The target was the DUF732 domain-containing protein of Mycolicibacter arupensis.

Target sequence: MRPARCVFAAAVVATVFAAPSHADVDTDFAERLHGYGIYGARDYNAWLGKLVCKRLVNGVDHNAFDSVAFVGNNLHGSDTEQAWQFVGTALSTYCPDKTIVLEQAGGIR

Starting antibody Fv, with each chain numbered sequentially: VH: QVQLQESGPGLVEPSGTLSLTCAVSGGSDYVLYRYTWVRQTPGTGLEWIGEILLERITNYNPSLKSRVTISVDKSKNQFSLKLSSVIAADTAAYYCARRFILDPDSLYWGQGTLVTVSS VL: DIQMTQSPSSLSASVGDRVSITCRASQNVGSRLNWYQQKPGKAPKLLINAASSLLSGVPSRVSGSGSGTDFTLTISSLQSEDFATYYCQQNHLDTRTFGQGTKVEIK

All structures and binding changes described here were computational predictions, not experimental observations.

The predicted binding outcome for asparagine in place of light Asp94, compared with the starting design, was a gain. The aspartate in CDR-L3 had only grazed target Asp79, whereas the asparagine lay against it and hydrogen-bonded to the backbone and side chain of target Thr80. The neutral amide probably relieved repulsion between carboxylates while supplying a hydrogen-bond donor. This mutant became the reference, the best design so far, on which subsequent replacements were made.

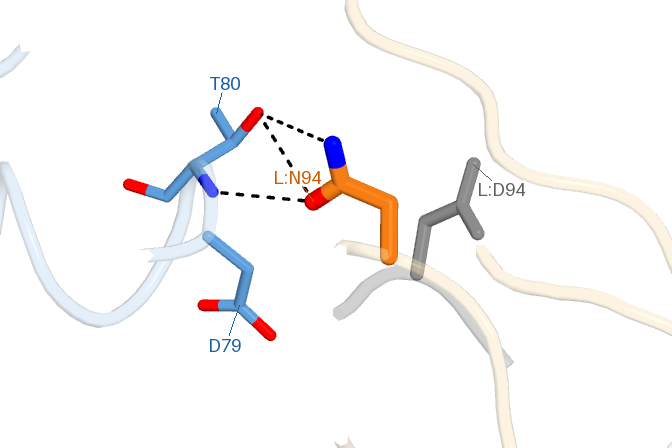
Asparagine (orange) in place of light Asp94 (gray), with target Asp79 and Thr80 (blue). Throughout, dashed lines are the polar contacts of just the one model drawn; the discussion ignores those that don't recur across predictions.

As a result of glutamate in place of light Leu93, predicted affinity decreased sharply. The leucine had rested on target Gly77, but the glutamate only skimmed target Gly77, Ser78 and Asp79, and several heavy-chain contacts disappeared. Negative charge again seemed ill suited to the neighbourhood of target Asp79. The reference was retained.

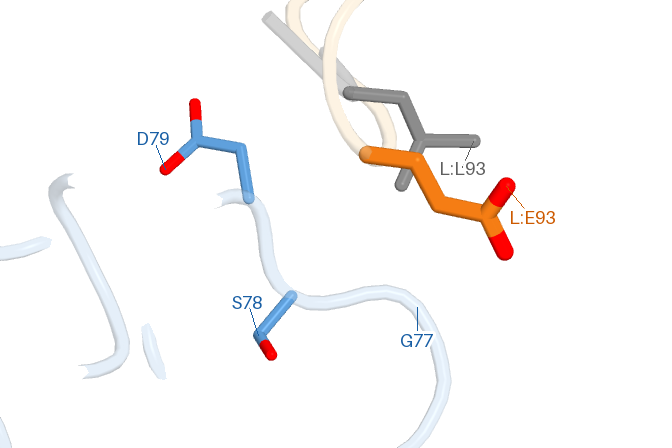
Glutamate in place of light Leu93, with target Gly77, Ser78 and Asp79.

With histidine in place of heavy Leu53, modelled binding weakened greatly. This CDR-H2 leucine had lain against target Glu81, which the histidine scarcely reached. The more polar ring may have been a poor substitute for a hydrophobic surface, although that small change in contact did not fully explain so large a loss. Leucine was kept.

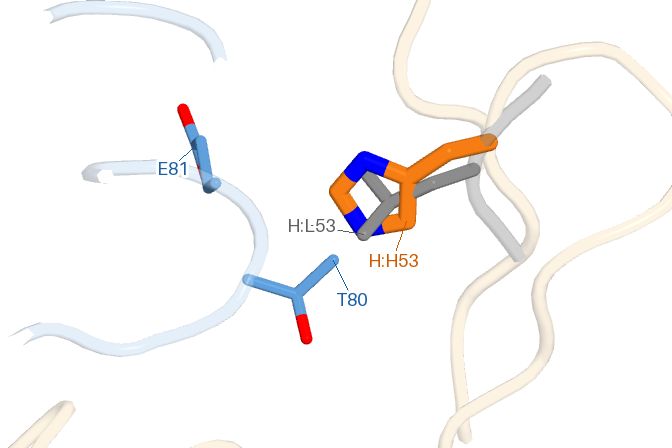
Histidine in place of heavy Leu53, with target Thr80 and Glu81.

For tyrosine in place of light Arg96, the computed outcome against the reference was a large loss. The arginine's salt bridge to target Asp79 gave way to a marginal contact with target Glu81, and heavy Arg56 and Ile57 lost their hold on the target. A neutral ring presumably could not compensate this acidic patch, and the mutant was set aside.

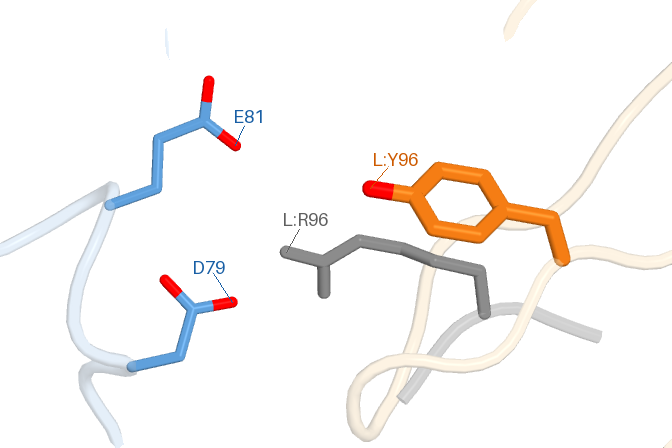
Tyrosine in place of light Arg96, with target Asp79 and Glu81.

As a result of lysine in place of heavy Ile57, glycine in place of heavy Arg99 and tyrosine in place of light Ser31, predicted affinity increased. The lysine and tyrosine kept their predecessors' contacts with target Thr80 and Tyr39, respectively. The glycine gave up a salt bridge to target Glu81, but light Arg96 switched to that residue from target Asp79. New hydrogen bonds joined the light Leu93 backbone to target Asp79, and heavy Lys74 to the target Gly106 backbone. No single replacement could be credited, and all three passed into the new reference.

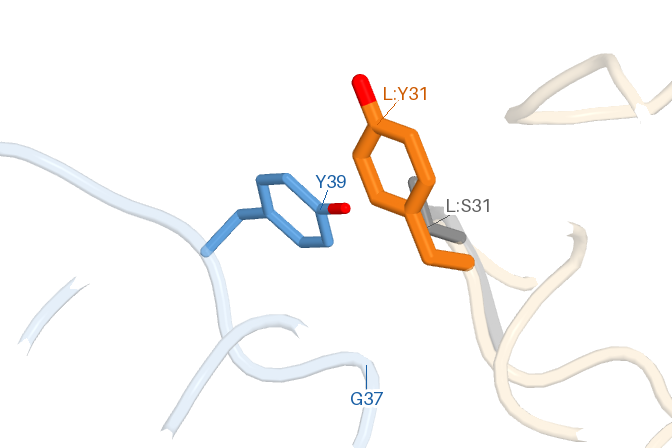
Tyrosine in place of light Ser31, with target Gly37 and Tyr39.

With phenylalanine in place of heavy Leu53, modelled binding held about steady. The leucine now rested on target Thr80, while the phenylalanine covered both Thr80 and Glu81, and light Arg96 regained its salt bridge to target Asp79. Set beside the histidine mutant, this suggested that hydrophobic character mattered more here than exact shape. The reference was unchanged.

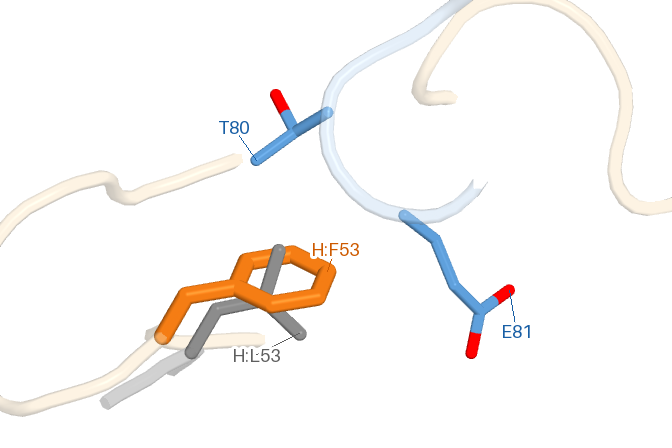
Phenylalanine in place of heavy Leu53, with target Thr80 and Glu81.

The predicted outcome for arginine in place of light Ala50 was a large loss relative to the reference. The CDR-L2 alanine had sat against target Tyr36, whereas the arginine met target Gly35 and the antibody shifted on the target. Heavy Leu32, Lys74 and Leu102 lost contact with target Leu102, Gly106 and Gly88, respectively. The site probably lacked room for a long, charged side chain, and alanine stayed.

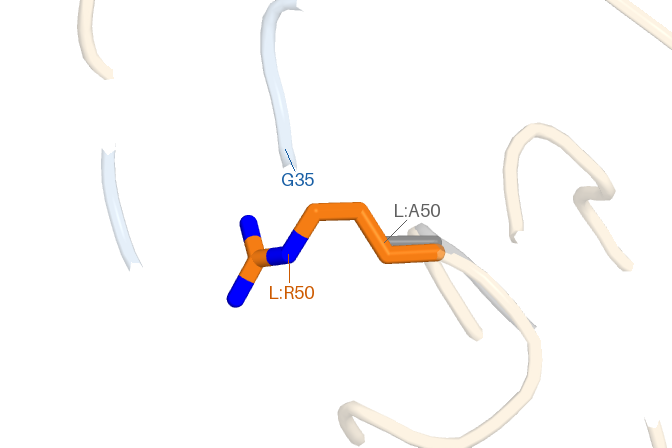
Arginine in place of light Ala50, with target Gly35 and the earlier binder superposed on the new pose.

As a result of serine in place of heavy Asp29, arginine in place of light Leu93 and aspartate in place of light Asn94, computed affinity decreased. The serine lost a faint contact with target Arg109. The arginine preserved the backbone hydrogen bond to target Asp79 and also bonded to the target Gly77 backbone. The aspartate, however, kept none of the asparagine's interactions with target Asp79 and Thr80. In light of the first mutant, this reversion was a plausible cause, though it was not isolated here. None of the replacements was adopted.

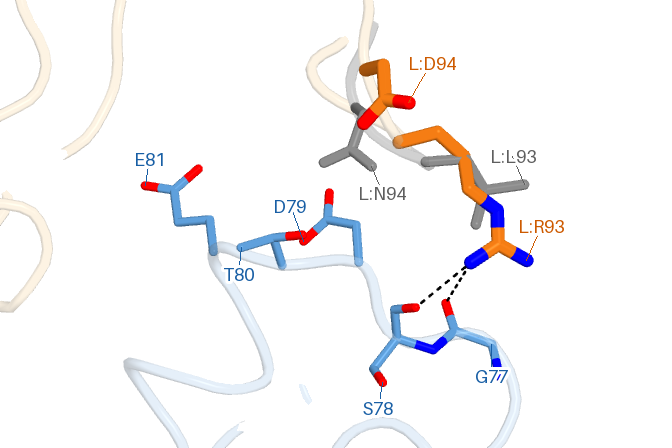
Arginine in place of light Leu93 and aspartate in place of light Asn94, with target Gly77, Ser78, Asp79, Thr80 and Glu81.

With glutamate in place of heavy Asp29, asparagine in place of heavy Ile101 and tryptophan in place of heavy Leu102, predicted binding weakened greatly. The mutant could not be placed reliably on the target, so its contacts were unknown. In the reference, heavy Ile101 and Leu102 of CDR-H3 lay against target Trp84, Gln85 and Gly88, and their backbones hydrogen-bonded to target Gln85 and Tyr36. Added polarity or bulk may have spoiled this fit, but the effects could not be separated. The reference stood.

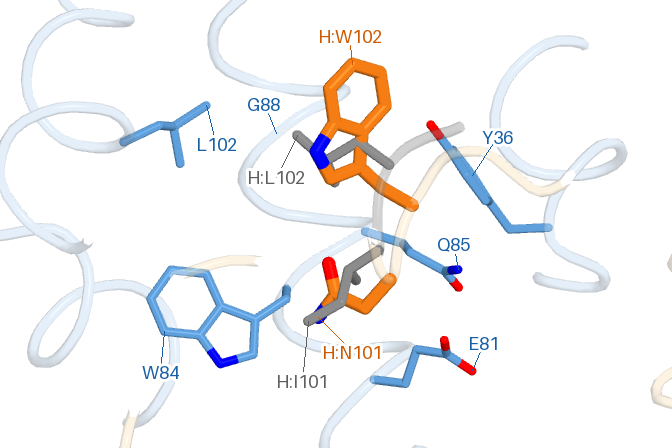
Tryptophan in place of heavy Leu102 and asparagine in place of heavy Ile101, superposed on the earlier pose, with target Tyr36, Glu81, Trp84, Gln85, Gly88 and Leu102.

For glutamate in place of light Tyr31, the modelled outcome was a large loss against the reference. Both residues lay against target Tyr39, so the contacts alone offered no explanation. A carboxylate was perhaps a poorer partner for that ring than another aromatic side chain. Tyrosine was retained in CDR-L1.

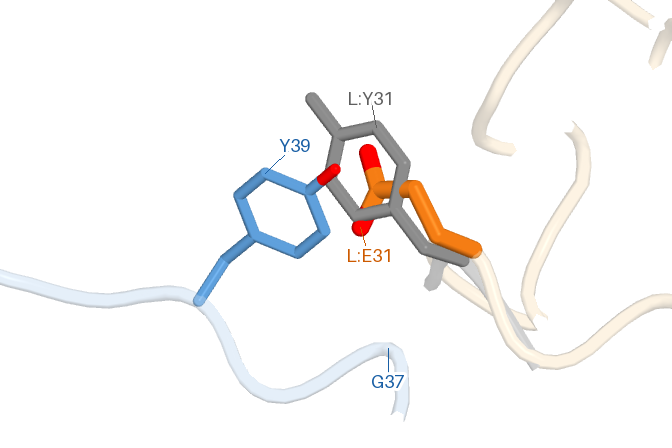
Glutamate in place of light Tyr31, with target Gly37 and Tyr39.

As a result of lysine in place of heavy Arg56, predicted affinity remained about level. Each rested against target Phe65, suggesting that either long, basic side chain could cover the ring and that the guanidinium group was dispensable. The reference kept its arginine.

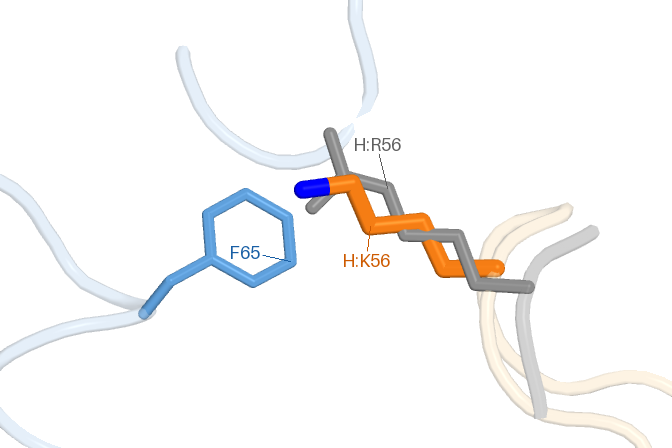
Lysine in place of heavy Arg56, with target Phe65.

With phenylalanine in place of heavy Leu32, leucine in place of light Tyr31 and lysine in place of light Leu93, computed binding weakened greatly. The phenylalanine kept target Trp84 and Ala105 but exchanged target Leu102 for Gly106. The new leucine made a backbone hydrogen bond to target Tyr39 instead of packing against it, and the lysine lost the backbone bond to target Asp79. The antibody moved, and light Arg32 lost its salt bridge to target Asp79. The loss could not be assigned to one replacement, and all were discarded.

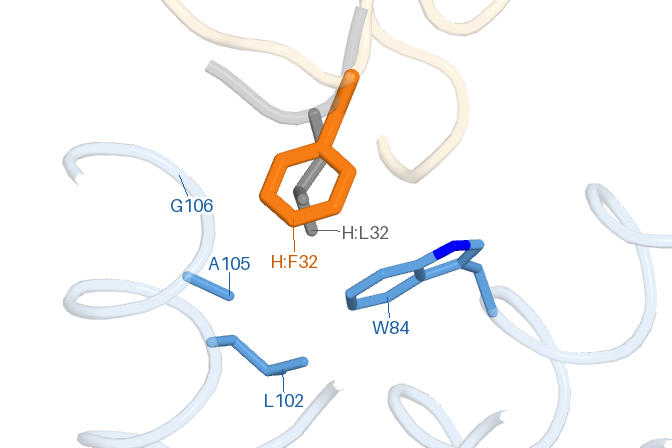
Phenylalanine in place of heavy Leu32, with target Trp84, Leu102, Ala105 and Gly106.

The predicted outcome for methionine in place of light Arg96, relative to the reference, was a large loss. The salt bridge to target Glu81 vanished, and the methionine found no stable partner. New hydrogen bonds from light Arg32 to target Gly77 and Gln82 evidently did not compensate. Since neither a flexible nor an aromatic neutral residue had served, the positive charge appeared to be what mattered. Arginine was kept.

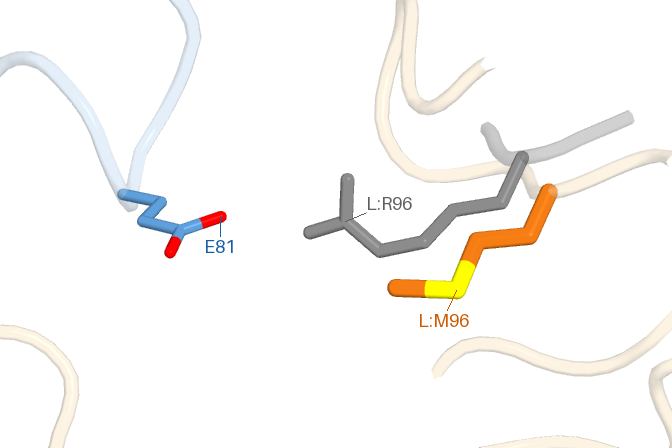
Methionine in place of light Arg96, with target Glu81.

As a result of glutamine in place of light Arg32, modelled affinity decreased. The arginine had formed salt bridges with target Asp79 and Glu81, lain against Gln82, and hydrogen-bonded to Gln85 and the Tyr36 backbone. The glutamine merely rested on target Gly37. It probably lacked both the charge and the reach to link these target segments, and it was not carried forward.

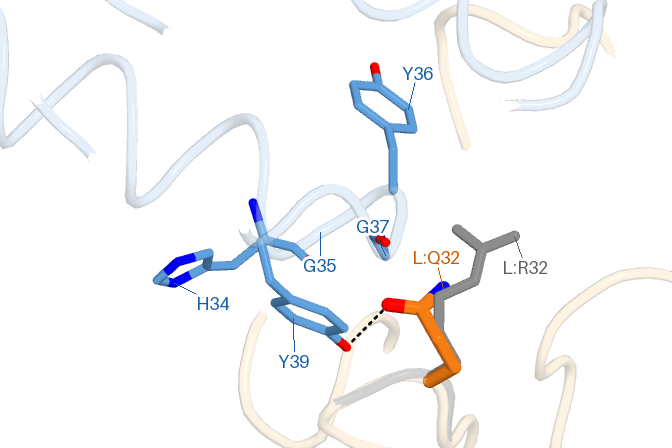
Glutamine in place of light Arg32, with target His34, Gly35, Tyr36, Gly37 and Tyr39 and the earlier binder superposed on the new pose.

With glycine in place of heavy Leu32, predicted binding weakened. The CDR-H1 leucine had nestled among target Trp84, Leu102 and Ala105, none of which the glycine engaged. Heavy Val31 gained a contact with target Glu103, but this apparently did not make up for the uncovered hydrophobic patch. The reference remained as it was.

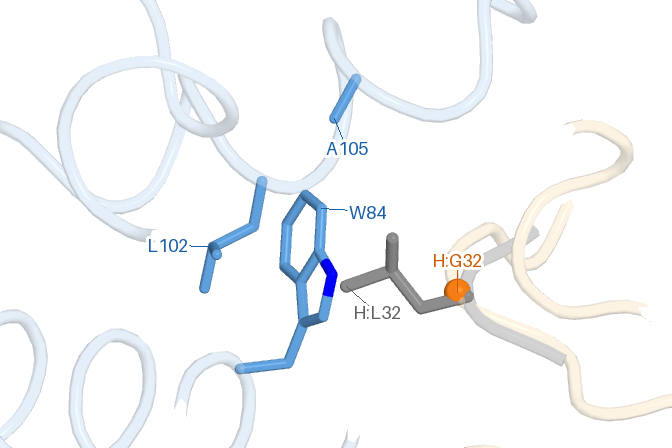
Glycine in place of heavy Leu32, with target Trp84, Leu102 and Ala105.

For asparagine in place of light Tyr31, the computed outcome against the reference was a large loss. The asparagine touched target Gly37 and Tyr39 and even hydrogen-bonded to the latter, although light Leu93 lost its backbone bond to target Asp79. Together with the glutamate and leucine mutants, this suggested that the aromatic surface was worth more than an added polar contact. Tyrosine again stayed.

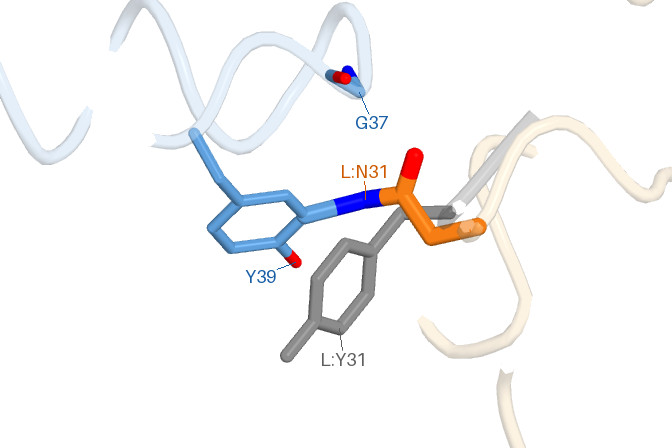
Asparagine in place of light Tyr31, with target Gly37 and Tyr39.

As a result of leucine in place of heavy Tyr30, leucine in place of heavy Ile101 and aspartate in place of light Ser53, predicted affinity decreased sharply. Heavy position 30 lost a slight contact with target Leu102. Heavy position 101 kept its backbone bond to target Gln85 but moved from target Trp84 to Glu81, while light Arg32 lost its salt bridge to Glu81. The aspartate, like the serine, only brushed target His34 and Gly35. Disturbance around target Trp84 and Glu81 was a possible cause, but no replacement was tested alone, and none was kept.

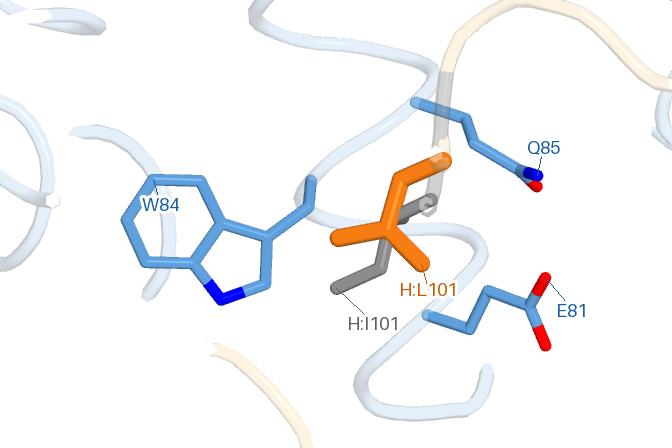
Leucine in place of heavy Ile101, with target Glu81, Trp84 and Gln85.

With leucine in place of heavy Phe100, modelled binding improved. Neither residue made a persistent contact with the target, so direct interactions did not account for the gain. The smaller side chain may have altered how CDR-H3 presented the neighbouring heavy Ile101 and Leu102. This mutant became the reference.

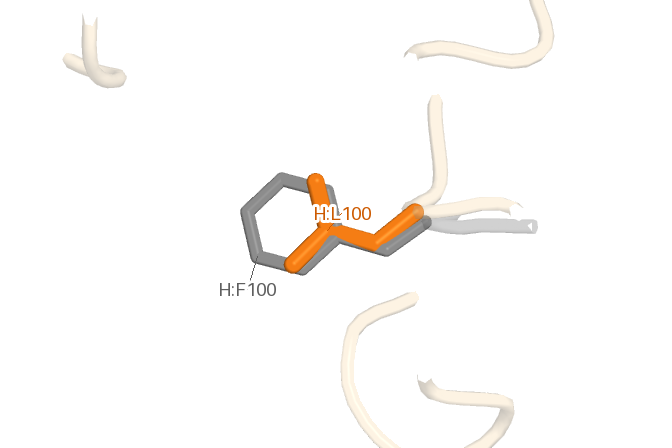
Leucine in place of heavy Phe100, with no target residue near enough to be drawn.

That mutant was the best design overall, with a confidently modelled interface and predicted binding far better than that of the starting antibody. It carried heavy Lys57, Gly99 and Leu100 together with light Tyr31 and Asn94.

Final sequence: VH: QVQLQESGPGLVEPSGTLSLTCAVSGGSDYVLYRYTWVRQTPGTGLEWIGEILLERKTNYNPSLKSRVTISVDKSKNQFSLKLSSVIAADTAAYYCARGLILDPDSLYWGQGTLVTVSS VL: DIQMTQSPSSLSASVGDRVSITCRASQNVGYRLNWYQQKPGKAPKLLINAASSLLSGVPSRVSGSGSGTDFTLTISSLQSEDFATYYCQQNHLNTRTFGQGTKVEIK

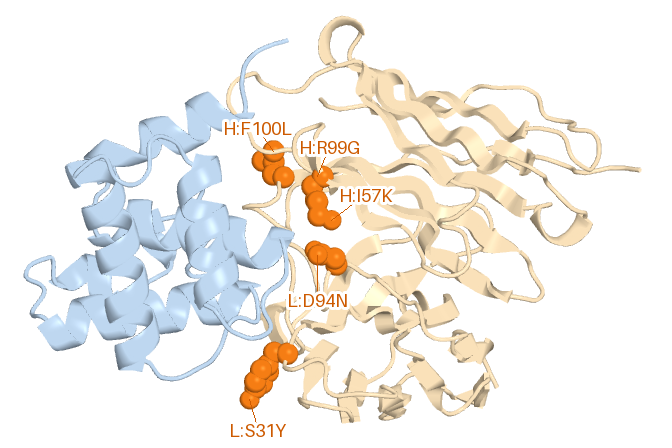
The final complex, with the target in pale blue, the binder in pale orange and side chains differing from the start as orange spheres.

Taken together, the predictions favored a binder that met the acidic patch at target Asp79 and Glu81 with positive charge and hydrogen-bond donors. Light Arg32 and Arg96 supplied salt bridges there, as did heavy Arg34, which was never varied, while neutral light Asn94 engaged target Asp79 and Thr80. Not every basic residue was needed, since heavy Arg99 was lost in an improved mutant.

Around this patch, the predictions favored well-fitted nonpolar surfaces: leucine at heavy 32 against target Trp84, Leu102 and Ala105, leucine or phenylalanine at heavy 53 by target Thr80, tyrosine at light 31 against target Tyr39, and a small residue at light 50 beside target Tyr36. Arginine and lysine served equally at heavy 56 over target Phe65. Heavy Ile101 and Leu102 anchored CDR-H3 to target Gln85 and Tyr36, although they were varied only in combination, and leucine was preferred at the adjacent heavy 100.

The predictions disfavored acidic residues at light 93 and 94, neutral replacements for light Arg32 or Arg96, glutamate or asparagine at light 31, arginine at light 50, histidine at heavy 53 and removal of the side chain at heavy 32.